# Minibinder design review: ribonuclease VapC

The target is bacterial ribonuclease VapC.

Target sequence: MIGLDTNVLVRYLTQDDAKQAAAAARLVESLTSAEPGFVSHVVLVESAWVLESCYEADAARIATVVETLLRSESIRVERAEVVWRALRRFRDGKGDFSDVLVTELAAEAGCVAVYTFDRGAVKRSGMTLLA

Starting binder: DKEKKRKKIKKYLKRFKRAFKFLLPYYRELKEEGEEEKVERLIRQKASFFGIIFGLDEEEVEELVEIALKEVL

Backbone model:
């Protein structure tokens, strides 16, 4: 099983930069269900941030990319059941995907609240404002 | 508008093909080995992710795939 770093994943998804995107494609295209690529929660969140900030992908497009990765037989997503729950909550209007994933991970760890300075995250994901 | 859509496709086609040029020898080798269906699947997968990221509709994605396949086939 081969770990996929954020750079490799983003190059594959966006086809940018040309040489690195081709190298990333060769690696990703060599993966099988017997020897899959591993995508951690850290890589998912970091990738989502890069796609939003550098490529102007909105939250819905990012969630669709994540779902497509989850459905790939050659990709193993870290604790995929948590990510599926985050996608369902996101599609029910529970904020953006990354904020919902943060909240789902905290709940799974037994946290009673997630504090934030971001007023939008309070409304969208059920976090608690620290003001 | 047709003109804005044509400019959008031309822009994204150019980007998609930049990396594709480095993959052509690999895809042609796979085709020679009888793996043509694999080549199509790989190209469709990349075009699908690309289309999601850049907001291309299903027709636009299919156009990317058709052009890419013609260069291999």
């Amino acid at each position: 099983m081969i770990g996929l770093d954020t750079n490799v994943l983003v190059r594959y998804l966006t086809q940018d930069d040309a040489k690195q995107a081709a190298a990333a494609a060769r690696l990703v295209e060599s993966l099988t269900s017997a020897e899959p690529g591993f995508v951690s929660h850290v890589v998912l969140v970091e990738s989502a941030w890069v796609l939003e900030s550098c490529y102007e992908a909105d939250a819905a497009r990012i969630a669709t990319v994540v779902e497509t990765l989850l459905r790939s037989e050659s990709i193993r997503v870290e604790r995929a059941e948590v990510v599926w729950r985050a996608l369902r909550r996101f599609r029910d209007g529970k904020g953006d995907f990354s904020d919902v994933l943060v909240t789902e991970l905290a709940a799974e760890a037994g946290c009673v609240a997630v504090y934030t300075f971001d007023r939008g995250a309070v409304k969208r994901s059920g976090m608690t404002l620290l003001a | 508008d047709k003109e804005k859509k044509r400019k959008k496709i031309k822009k994204y086609l150019k980007r998609f093909k930049r990396a594709f040029k480095f993959l052509l020898p690999y895809y042609r080798e796979l085709k020679e080995e009888g793996e043509e269906e694999k080549v199509e699947r790989l190209i469709r997968q990349k075009a699908s992710f690309f289309g999601i990221i850049f907001g291309l509709d299903e027709e636009e994605v299919e156009e990317l795939v058709e052009i890419a396949l013609k260069e291999v086939l």

All structures and outcomes here come from computational predictions, not from measurements.

## Helix 1 and the hydrophobic patch under helix 2

The first mutant changes R to L at binder position 15, where the helix 1 arginine only grazes target T14, Q15 and Y55. Its predicted grip on the target is far looser than before, so the starting design remains the baseline. The leucine brushes target T14, Q15 and D16. These faint contacts explain little, though losing a positive charge near acidic D16 may matter.

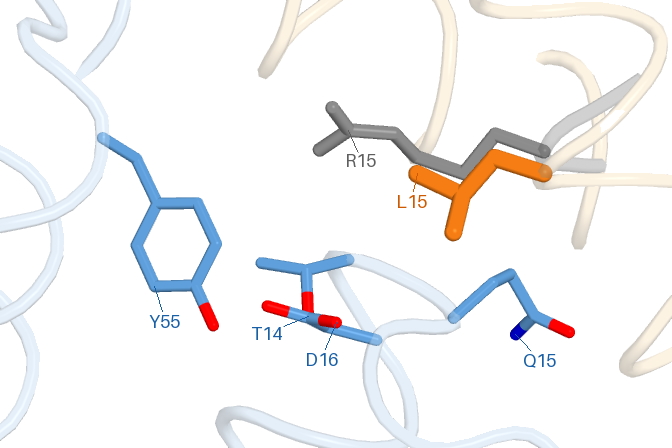
R to L at position 15 beside target T14, Q15, D16 and Y55, with the old side chain gray, the new one orange and target residues blue. Dashes in these pictures mark polar contacts in a single prediction; the discussion ignores those that don't recur across predictions.

Next is Y to H at position 27, where the helix 1 tyrosine lies against target E29 and hydrogen-bonds to it. The computed outcome is no real change in binding, and the baseline stands. Histidine loses the packing but keeps the hydrogen bond, which suggests that a smaller polar ring is enough.

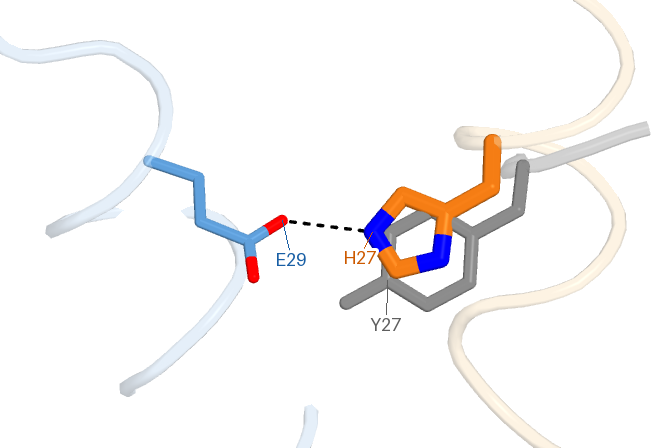
Y to H at position 27, with target E29.

In helix 2, I to M at position 53 replaces a residue that nestles against target L13, L51 and V65 and makes a backbone hydrogen bond to target R61. Against the baseline, the predicted result is a large loss, and I53 stays. Methionine keeps these contacts except V65, while binder R15 and K46 gain packing elsewhere. The patch probably suits a compact, branched side chain better than a long, flexible one.

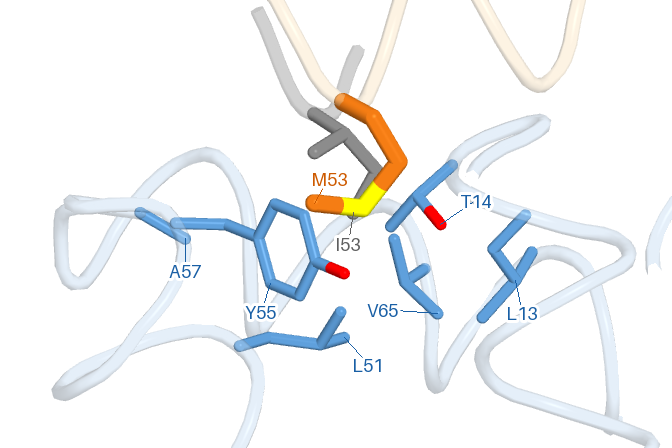
I to M at position 53, with target L13, T14, L51, Y55, A57 and V65.

## Around target D16 and Q15

Y to R at position 12 replaces a helix 1 tyrosine that has no lasting contact with the target. This mutant's predicted grip is tighter, and it becomes the baseline. R12 forms a salt bridge with target D16 and rests against target Y55, so its charge and reach are the likely benefit. Elsewhere, binder K8 pairs with target E56, binder Q45 hydrogen-bonds to target Y12, and binder K46 meets target Q15. Binder F50 draws back from target T14 and Q15.

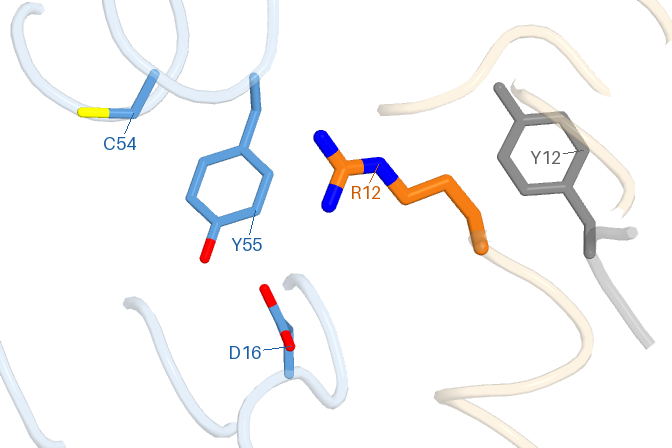
Y to R at position 12, with target D16, C54 and Y55.

K to R at position 46 alters a helix 2 lysine that lies against target Y12 and Q15 and forms a salt bridge with target E29. The modelled outcome is a large loss of binding, so lysine is retained. Arginine preserves those contacts and adds a hydrogen bond to target Q15, which binder F50 also touches again. The contacts do not explain the loss.

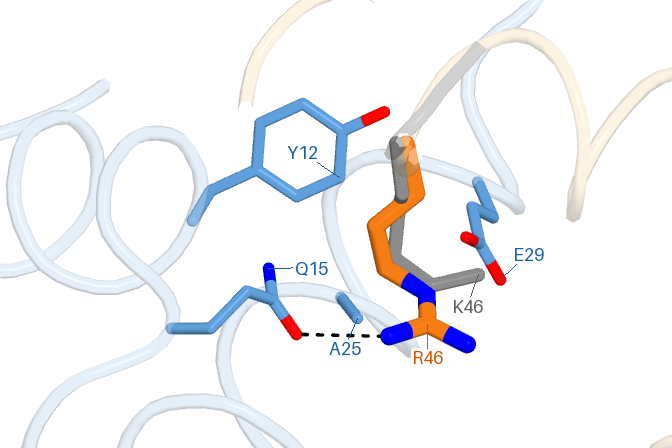
K to R at position 46, with target Y12, Q15, A25 and E29.

The next mutant combines F to D at position 22 with F to Y at position 50. In helix 1, F22 covers target A18, K19 and A22, while F50 in helix 2 skims target L13 and T14. Relative to the baseline, the prediction is a large loss, and neither substitution is kept.

D22 reaches only target A22. Y50 settles against target T14 and Q15, and binder K8 and R12 lose their salt bridges. Stripping an aromatic ring from a largely nonpolar surface could be costly, but the two substitutions' effects cannot be separated.

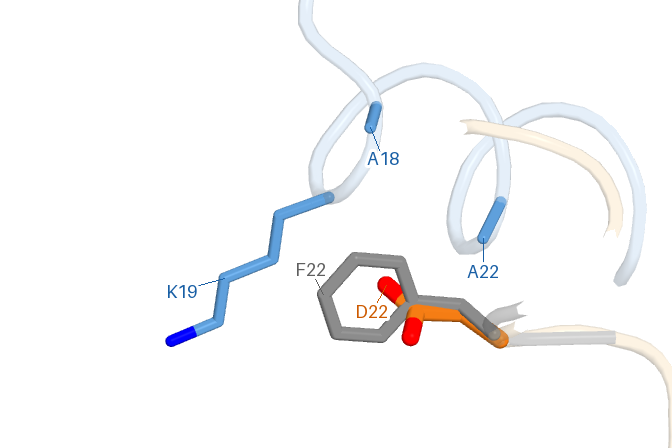
F to D at position 22, with target A18, K19 and A22.

## Along helix 2 and the neighboring loop

Q to I at position 45 comes with G to Q at position 55. Q45 hydrogen-bonds to target Y12, and G55, in the loop after helix 2, just reaches target R61. The predicted grip is about as tight as before, leaving the baseline unchanged. I45 only brushes target Y12, while Q55 leans on target R61. Either both changes matter little or they offset each other.

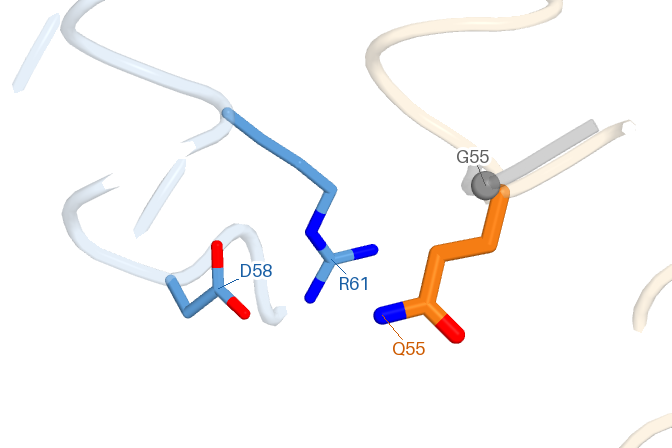
G to Q at position 55, with target D58 and R61.

Another mutant pairs K to I at position 8 with F to Y at position 50. K8, in helix 1, forms a salt bridge with target E56, and F50 lightly touches target L13 and T14. The expected outcome is a loss of binding, and both are dropped.

I8 finds no stable partner, Y50 again meets target T14 and Q15, and binder R12 and R15 lose their salt bridges to target D16. Both mutants carrying Y50 disengage R12, so the tyrosine may disturb this region, although it is never tested alone.

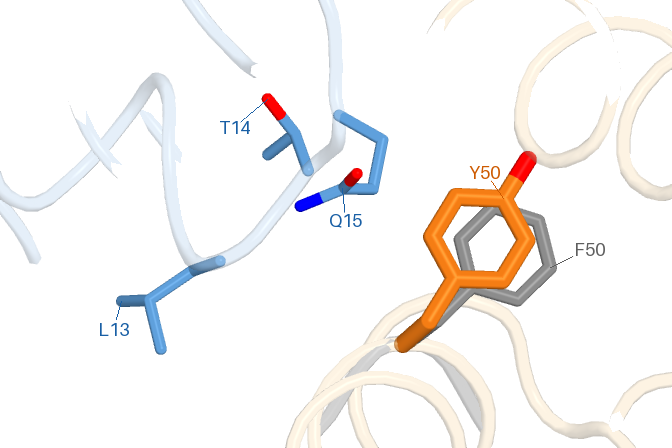
F to Y at position 50, with target L13, T14 and Q15.

## The target helix from A18 to E29, and the periphery

A to S at position 19 and L to E at position 23 both lie in helix 1. A19 touches target A18, and L23 spans target A22, A25 and R26. Compared with the baseline, the computed result is a wash, and neither is adopted. S19 adds hydrogen bonds to target Q15 and the backbone of target A18 and A22. E23 retains packing only with A22 and sits near the like-charged target E29. The new bonds may compensate for lost packing and repulsion.

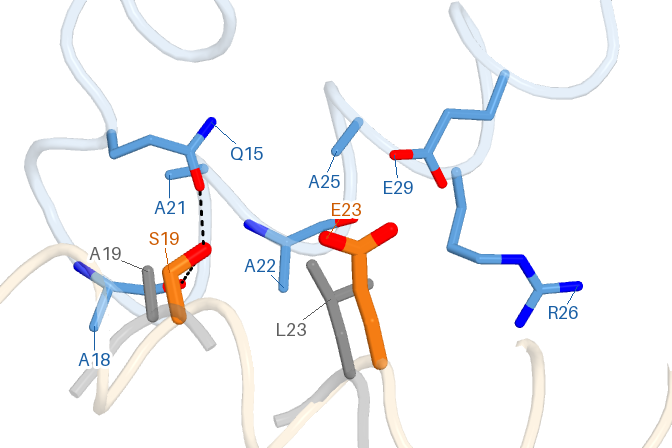
A to S at position 19 and L to E at position 23, with target Q15, A18, A21, A22, A25, R26 and E29.

Y to R at position 27 replaces the ring that rests on target E29 and hydrogen-bonds to it. The predicted grip is far looser, so Y27 remains. This mutant cannot be placed reliably on the target, leaving its contacts unknown. Since histidine is tolerated, ring shape may matter more here than a complementary charge.

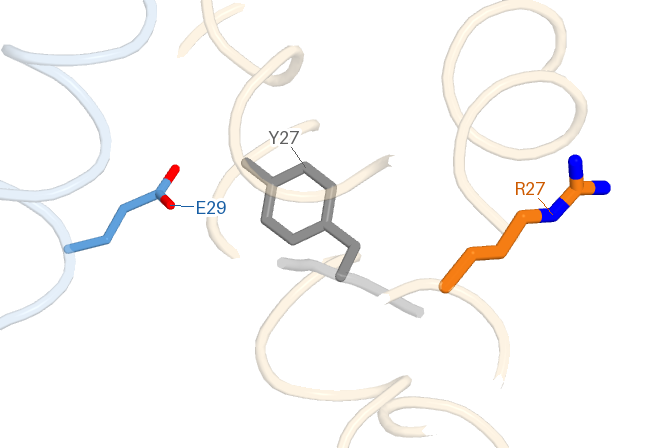
Y to R at position 27, overlaid on the baseline's pose, with target E29.

E to N at position 63 changes a helix 3 residue with no persistent target contact. The modelled outcome is no real change in binding, and the baseline holds. Asparagine finds no partner either, as fits a position outside the interface.

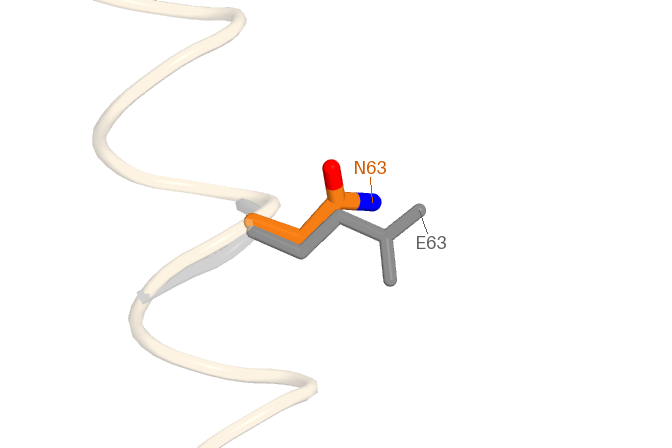
E to N at position 63, with no target residue close enough to draw.

Back in helix 1, Y to R at position 26 replaces a tyrosine lying against target R26. Set against the baseline, the prediction is a wash, and tyrosine stays. The new arginine does not engage the target. Binder L23 also loses target R26, and binder Q45 loses its bond to target Y12, suggesting that these contacts contribute little.

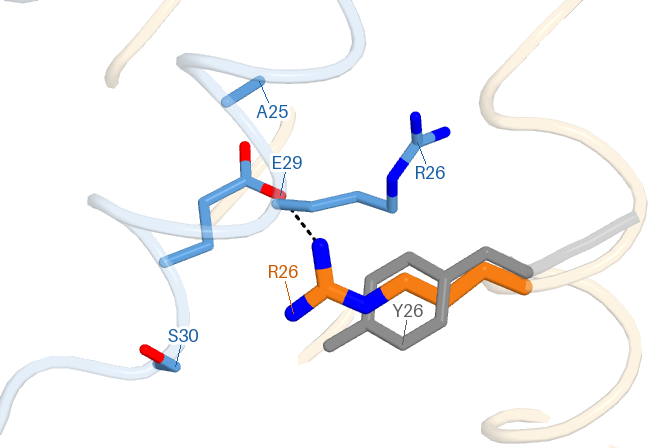
Y to R at position 26, with target A25, R26, E29 and S30.

## Helix 2 and the polar rim

L to F at position 42 accompanies F to Y at position 54, both in helix 2. L42 touches target E29, and F54 sits against target T14 and Y55. The predicted grip is essentially no tighter or looser, so the baseline is unchanged. Both new residues preserve that packing, and Y54 adds a hydrogen bond to the backbone of target T14. Binder R12, however, lets go of target D16 and Y55, which may cancel any benefit.

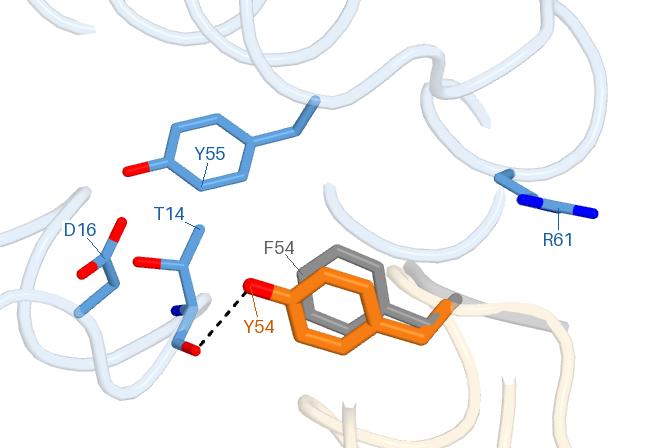
F to Y at position 54, with target T14, D16, Y55 and R61.

L to F at position 42 is then paired with Q to R at position 45. Beforehand, L42 contacts target E29 and Q45 hydrogen-bonds to target Y12. The computed outcome is a gain in binding, and both substitutions enter the baseline.

F42 stays against target E29, R45 hydrogen-bonds to target S72 and S74, and binder K46 gains contact with target A25. Arginine's reach to the serine loop is a plausible reason, but neither substitution is tested alone, so the credit belongs to the pair.

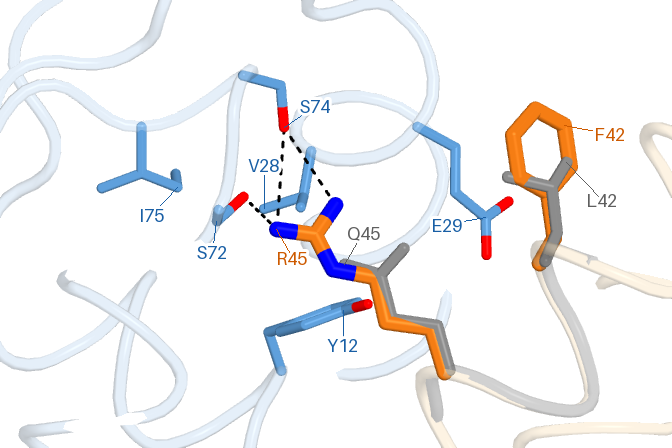
Q to R at position 45 and L to F at position 42, with target Y12, V28, E29, S72, S74 and I75.

On this baseline, K to R at position 46 replaces a lysine that touches target Y12, Q15 and A25 and pairs with target E29. The predicted result is a loss, and K46 is kept. Arginine still touches Y12 and hydrogen-bonds to Q15, but gives up A25 and the salt bridge. Because arginine fares worse both with and without that bridge, its bulkier head group may simply fit poorly.

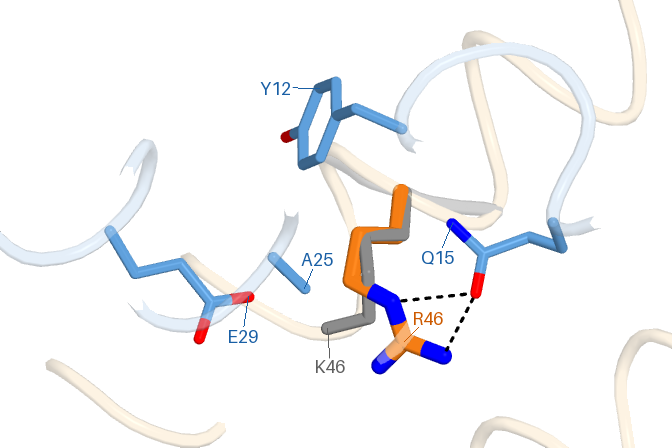
K to R at position 46, with target Y12, Q15, A25 and E29.

R to V at position 12 replaces the helix 1 arginine that pairs with target D16 and rests on target Y55. The expected grip is far looser, and R12 stays. No dependable bound arrangement emerges, so contacts cannot be compared. Valine, like the original tyrosine, presumably suffers from having no charge to offer D16.

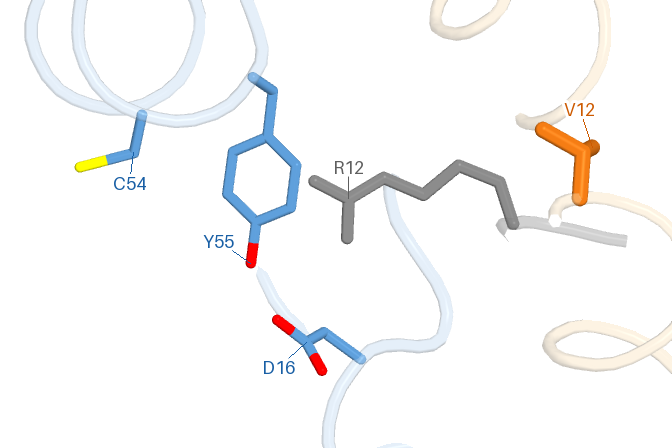
R to V at position 12, with target D16, C54 and Y55.

## The interface as a whole

The best design carries Y to R at position 12, L to F at position 42 and Q to R at position 45. Its predicted binding is far better than the starting design's, and its interface is modelled with confidence.

Final binder: DKEKKRKKIKKRLKRFKRAFKFLLPYYRELKEEGEEEKVERFIRRKASFFGIIFGLDEEEVEELVEIALKEVL

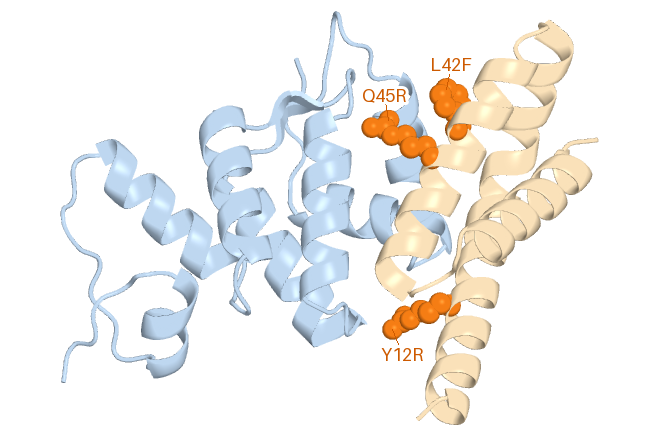
The final complex, with the target pale blue, the binder pale orange and side chains that differ from the start as orange spheres.

The predictions favor a hydrophobic face on binder helix 2. F49, I52, I53 and F54 cover the target surface around L13, L51, Y55, V65 and L69, with isoleucine preferred to methionine at 53. The roles of F49 and I52 rest on modelled contacts alone. On helix 1, F22 and L23 cover the target's alanine-rich helix.

Around this core, the predictions favor specific polar side chains: arginine at binder position 12 for target D16, and lysine at 46 with tyrosine or histidine at 27 for target E29. They also favor phenylalanine at 42 together with arginine at 45, which reaches target S72 and S74. Binder R15 is worth keeping, as K8 may be, while positions 26 and 63 tolerate the substitutions tried.

The predictions disfavor valine at 12, leucine at 15, and Y50 combined with either D22 or I8. They also disfavor arginine at 27 or 46, despite the acidic target residue nearby, so a complementary charge appears to help only when the side chain's shape also fits.